Q: The target is DNA-directed RNA polymerase subunit Rpo6.

Target sequence: MWPTDRLTRFEVARIVGARALQIALGAPVLVKLKKGEKFNPIELAKREFMEGIVPITVKRPLPTGEKVVIDIKKAIKNWIKEYGSL

Starting binder: SIYKRIKKKFRKFLRIVDKIEDVAARDVLKDRVDIKLKVGDEKKTIKVFKIFYEVLKMIYKEAGDDGGDDYLSKEDLEDFLEDAEELKEELEED

Co-folded model of the target and the binder:
Amino acid sequence: MWPTDRLTRFEVARIVGARALQIALGAPVLVKLKKGEKFNPIELAKREFMEGIVPITVKRPLPTGEKVVIDIKKAIKNWIKEYGSL
Amino acid sequence: SIYKRIKKKFRKFLRIVDKIEDVAARDVLKDRVDIKLKVGDEKKTIKVFKIFYEVLKMIYKEAGDDGGDDYLSKEDLEDFLEDAEELKEELEED
């Protein structure tokens, strides 16, 4: 069973992907665009993830059918420690 | 019309994204799609679909490395990519 303070690569891709779609559909972006930066929802979602401010609550389904809440800020910190970046 | 077909395929993909978004953001995503698609703007729909296609490719890459979960298998993602590529080709025909 995967720890609640860590994310799999697949989970990270789903989180970043979901946020990118929200941004593409008009959701407010939580990071500031750099001067001259192209509006790219996927890149903006990656930056929100790396800054630990992605506005998504993650619930992981267990084999029992129950869902556990992931400590997203801790999980992102652990991701960066393990992988360095996205 | 091709416009209606694009919307139907896009909604099909969103139902599958709902399965891979076992996260609390699902309701917000659904509301945003309904708003965009109700406007009937073919260009906006194409722009959002292209981003969705890139998102599916990103997820598929990671599923192949670590495997999927109960919601989405690698086979399901391959079906997504086939449908998305077909729709993209249809959009480029006109």

A: Every structure and binding effect described here is a prediction, not a measurement.

Q: How do the binder substitutions V to F at position 23, K to L at 36 and E to I at 54 affect recognition of the target?

A: Predicted recognition improves greatly, and all three are carried forward. Binder position 36, in helix 2, still packs on the target's L25, and position 54, in helix 3, on its I42. Hydrophobic side chains plausibly suit these partners better than charged ones, though no single substitution can take the credit. In a binder loop, V23 grazed the target's I56 and T57, while F23 has no steady contact.

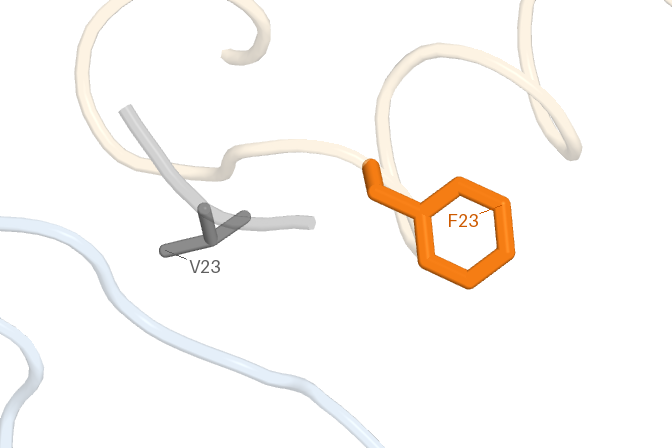
V to F at position 23, with the old binder laid onto the new pose, the old side chain gray and the new one orange; target residues would be blue, but none is close enough to draw. Each close-up shows one of several predicted models, with close polar atoms joined by dashes; the text follows the consensus of the predictions, so the two can differ.

Q: Do L to F at position 29 and K to R at 44 reduce the binder's hold?

A: Yes, the predicted hold weakens. In helix 2, L29 packs on the target's L21 and Q22, and the larger ring adds A18 and L25. Position 44, in helix 3, only brushes the target either way. The contacts don't explain the loss.

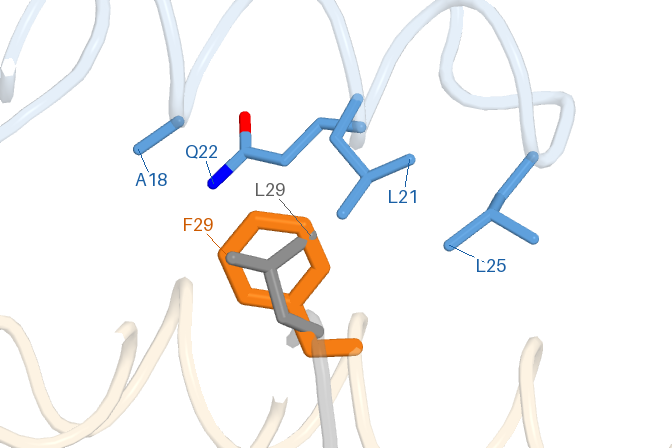
L to F at position 29, with target residues A18, L21, Q22 and L25.

Q: Are R to L at position 32 and I to M at 54 harmful or helpful?

A: Very harmful, apparently, with no reliable binding pose predicted. The binder's R32, in helix 2, lay against the target's L25 and A27, and I54 against its I42. Leucine may lack arginine's reach, or flexible methionine may pack less snugly.

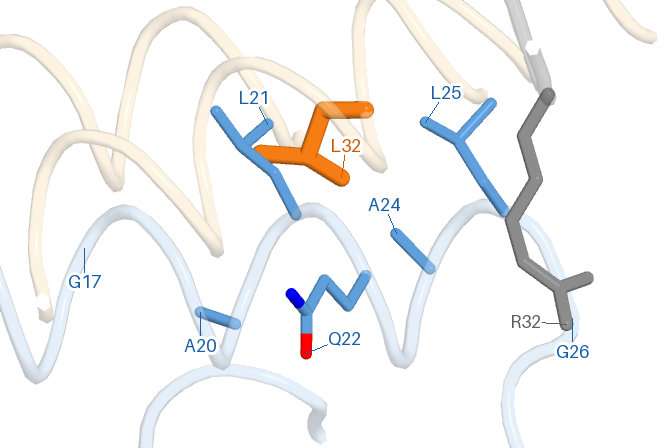
R to L at position 32, laid onto the earlier pose, with target residues including L21, Q22 and L25.

Q: What do A to F at position 25 and L to F at 72 do to recognition?

A: It is predicted to suffer badly. Both lie in binder loops. F25 packs on the target's Q22, which alanine only grazed, and F72 keeps leucine's partners, the target's F10 and R14. The binder's R32 loses the target's A27, so the added bulk may disturb the fit.

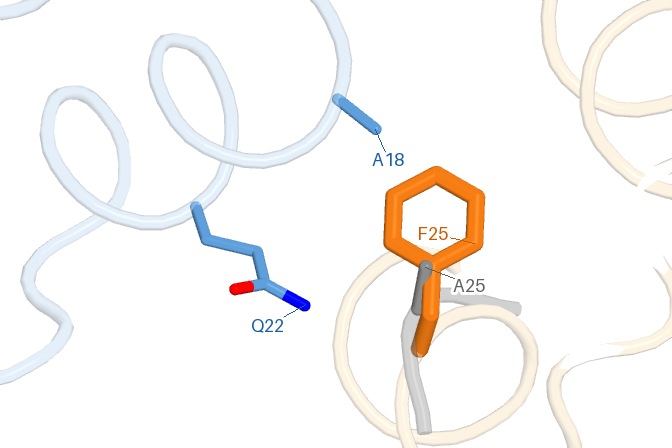
A to F at position 25, with target residues A18 and Q22.

Q: Is the hold reduced by D to K at position 18 with F to D at 52?

A: Yes, sharply in the prediction, which finds no convincing pose. The binder's loop residue D18 had no steady contact, but F52, in helix 3, packed on the target's L21. Burying a charge against that leucine is the likelier cause, though the two aren't separated.

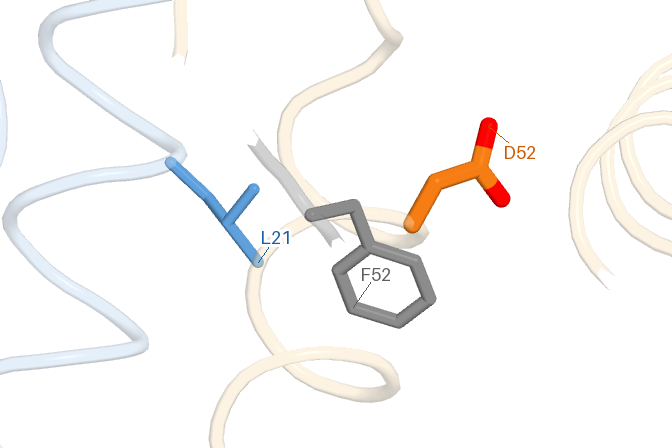
F to D at position 52, laid onto the earlier pose, with target residue L21.

Q: Is F to L at position 52 harmful or helpful?

A: Helpful, by the prediction, and it joins the best design so far. Leucine still packs on the target's L21, while the binder's E21 gains a salt bridge to target K67 and its V48 reaches target A24. A smaller hydrophobic side chain may let the surfaces settle together better.

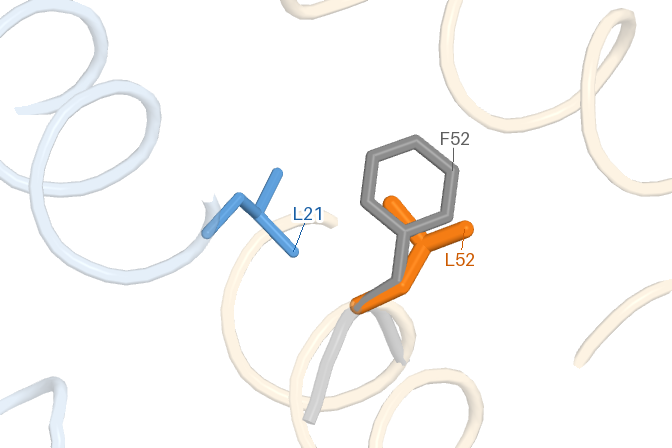
F to L at position 52, with target residue L21.

Q: How does recognition respond to I to T at position 20, L back to F at 52 and M to H at 58?

A: Predicted recognition falls steeply, and the pose shifts. In the binder's strand, T20 only skims the target's R14, where isoleucine packed. In helix 3, M58 rested on the target's A13 and V16, but H58 merely brushes its K46. Both replacements are more polar, which probably costs packing. F52 still meets target L21, but undoes the previous gain.

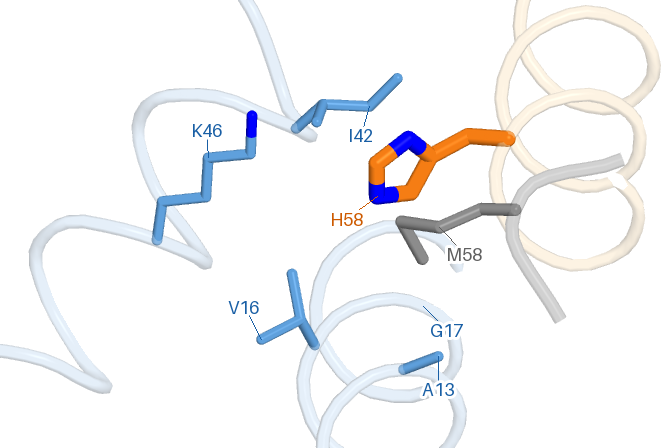
M to H at position 58, with target residues A13, V16, G17, I42 and K46.

Q: Does V to S at position 48 loosen the hold?

A: Yes, the predicted hold drops greatly, leaving no dependable pose. The binder's V48, in helix 3, packed on the target's A24 and L25. Serine is smaller and polar, so it likely covers that hydrophobic patch poorly.

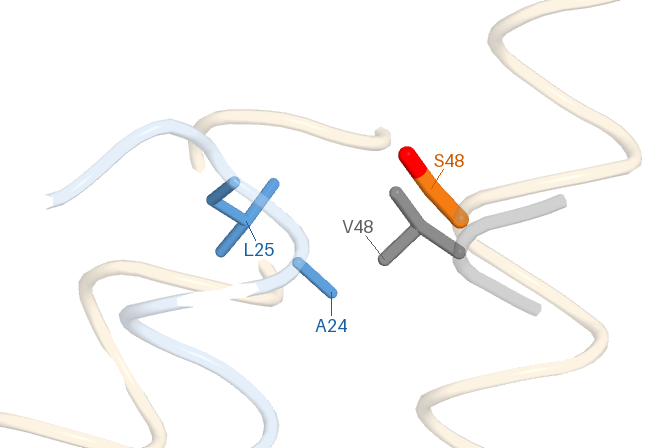
V to S at position 48, laid onto the earlier pose, with target residues A24 and L25.

Q: Is L to F at position 29 harmful or helpful on its own?

A: Harmful, the prediction says. The ring keeps the target's L21 and Q22 and adds L25, while the binder's R32 moves from target A27 to G26. Both variants with F29 fare worse, suggesting that it crowds a site leucine already fits.

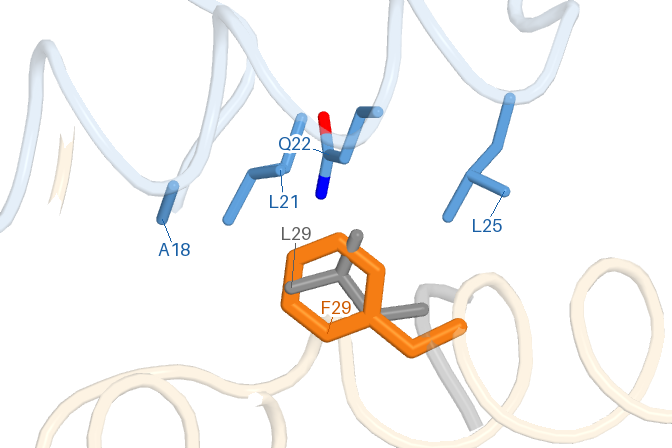
L to F at position 29, with target residues A18, L21, Q22 and L25.

Q: What is the effect of D to G at position 22 on recognition?

A: Predicted recognition looks essentially the same, so D22 stays. In the binder's strand it packs on the target's K59, whereas glycine forms backbone hydrogen bonds with target V58 and K59. Elsewhere, binder V48 loses target A24 and binder Y71 loses target P61, so gains and losses may cancel.

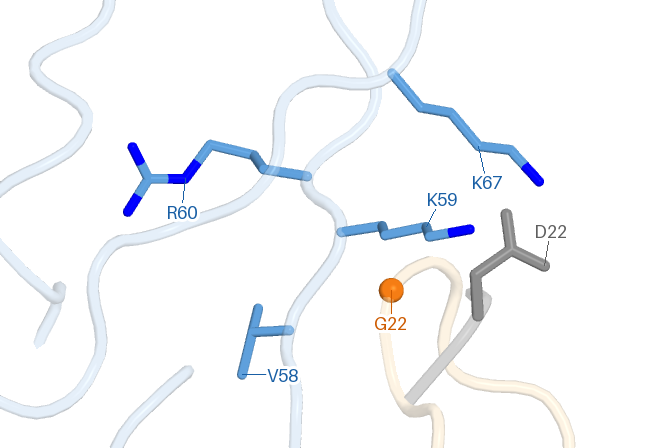
D to G at position 22, with target residues V58, K59, R60 and K67.

Q: Do R to E at position 32 and D to I at 70 weaken the hold?

A: Yes, the predicted loss is large, with no trustworthy pose. The binder's R32 packed on the target's L25 and A27 and donated a hydrogen bond to the L25 backbone, which glutamate's charged side chain cannot do. The binder's loop residue D70 had no steady contact, making position 32 the stronger suspect.

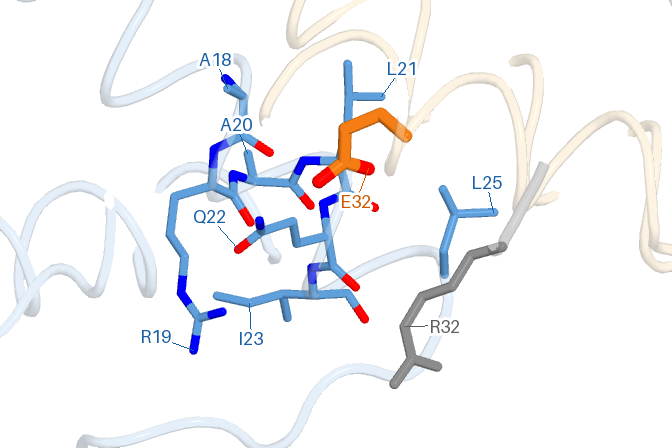
R to E at position 32, laid onto the earlier pose, with target residues including L21, Q22 and L25.

Q: Do R to E at position 32, A to G at 63 and L to V at 77 harm or help?

A: They are predicted to do great harm, again without a credible pose. Besides removing the arginine, they shrink two binder residues that packed on the target's F10, A63 in helix 3 and L77 in helix 4. Every variant lacking R32 loses its pose, which suggests it matters, although it never changes alone.

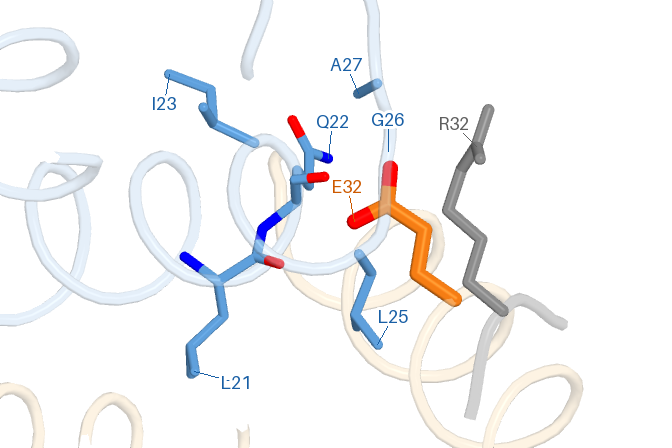
R to E at position 32, laid onto the earlier pose, with target residues including L25, G26 and A27.

Q: How do K to E at position 19 and E to A at 62 affect recognition?

A: Predicted recognition improves, and both enter the best design so far. The binder's loop residue K19 made a backbone hydrogen bond to the target's R14. E19 forms salt bridges with target R14 and K67 and a backbone hydrogen bond with K59, so a negative charge seems to suit this positive patch. In helix 3, A62 only grazes the target's R9, F10 and A13, where glutamate packed, and its share of the gain is unclear.

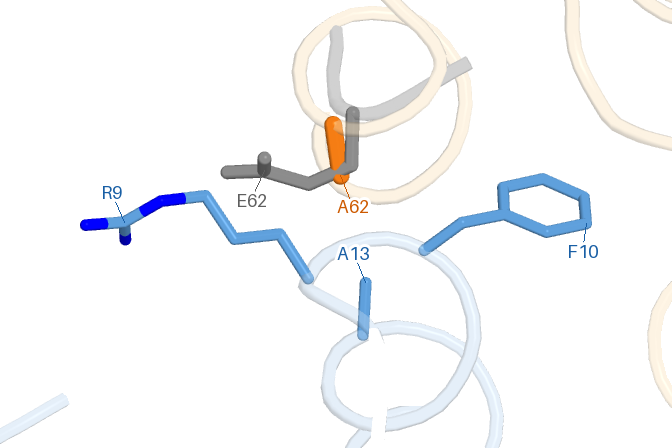
E to A at position 62, with target residues R9, F10 and A13.

Q: Does the hold lessen with I to F at both positions 20 and 54?

A: Yes, it is predicted to lessen. Binder position 20 trades the target's A18 and I56 for R14 and V58, while F54 stays on target I42. Other binder residues lose the target's P55, P61 and F10, perhaps because the rings nudge the binder out of place.

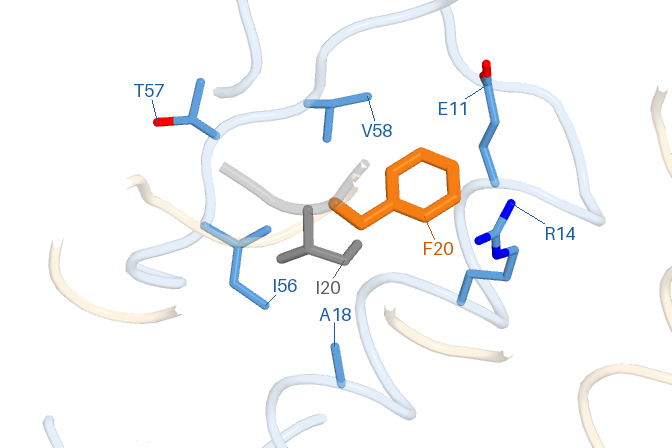
I to F at position 20, with target residues including R14, A18, I56 and V58.

Q: Is F to G at position 23 harmful or helpful?

A: Harmful, as modelled. Although it began without steady contacts, in the best design so far the binder's F23 packs on the target's P55, I56, T57 and I72 and forms a backbone hydrogen bond with P55. Glycine keeps none of this, probably because it offers no side chain and loosens the loop.

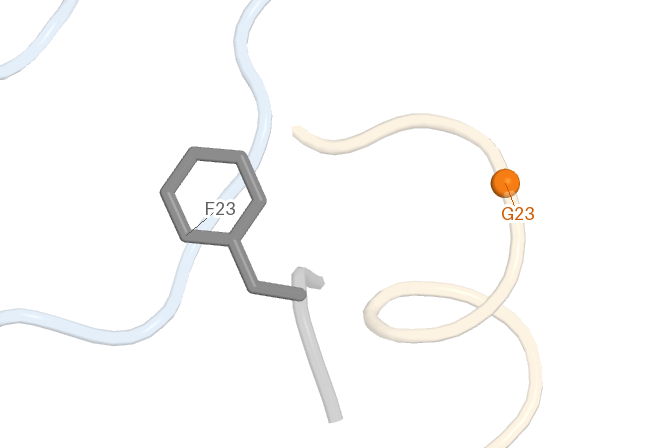
F to G at position 23, with the old binder laid onto the new pose and no target residue close enough to draw.

Q: What happens to recognition with I to E at position 59, D to K at 70 and L to I at 72?

A: It is predicted to suffer severely, and no reliable pose emerges. The binder's I59, in helix 3, packed on the target's F10, A13 and R14. In the loop, L72 also touched target F10, while D70 had no steady partner. A charge beside that ring is a plausible culprit, even with arginine nearby, but isn't isolated.

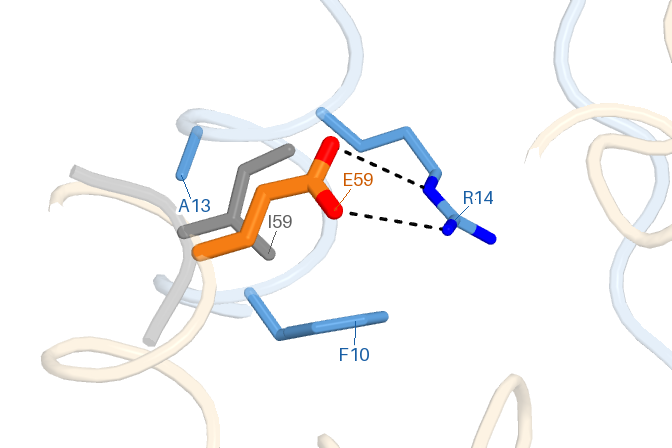
I to E at position 59, laid onto the earlier pose, with target residues F10, A13 and R14.

Q: Do E back to K at position 19 and Y to R at 71 reduce the hold?

A: Yes, the predicted hold is reduced. The binder's K19 loses both salt bridges and the backbone hydrogen bond, and only brushes the target's R14. In its loop, R71 packs on target P61 as tyrosine did, but brings a like charge near target K67. Both changes probably oppose the positive patch.

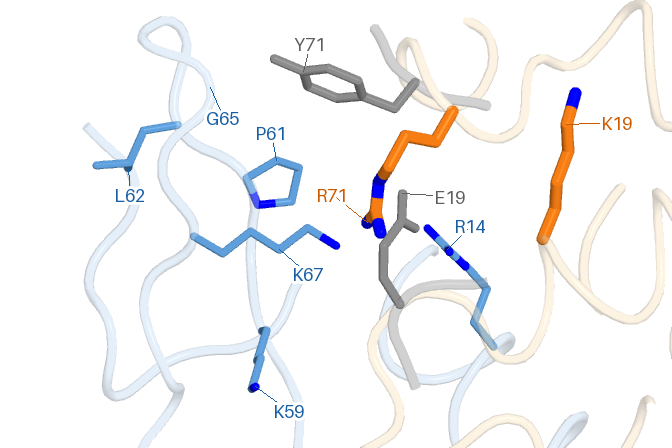
Y to R at position 71 and E to K at 19, with target residues including R14, K59, P61 and K67.

Q: Which design is best overall?

A: The one with E19, F23, L36, L52, I54 and A62. It is predicted to bind far better than the start, with a confidently modelled interface.

Final binder: SIYKRIKKKFRKFLRIVDEIEDFAARDVLKDRVDILLKVGDEKKTIKVFKILYIVLKMIYKAAGDDGGDDYLSKEDLEDFLEDAEELKEELEED

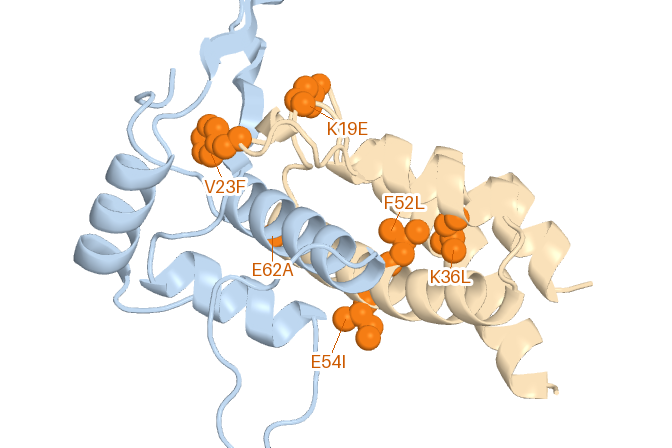
The final complex, with the target pale blue, the binder pale orange and side chains that differ from the start as orange spheres.

Q: What does this target want from a binder?

A: The predictions favor well-sized hydrophobic side chains along the target's helices: binder L29 and L52 on target L21, binder L36 and V48 on target L25, binder I54 on target I42, and binder M58 on target A13 and V16. Binder I59, A63, L72 and L77 surround target F10.

They also favor arginine at binder position 32 for the target's L25 backbone, glutamate at 19 for its R14 and K67, and phenylalanine at 23 against its P55 and I56. Some of these preferences rest on substitutions made together.

They disfavor polar or charged side chains at the hydrophobic contacts, especially position 48, and positive charge near the target's R14 and K67. Extra bulk is no sure gain either, since leucine is predicted to outperform phenylalanine at both 29 and 52.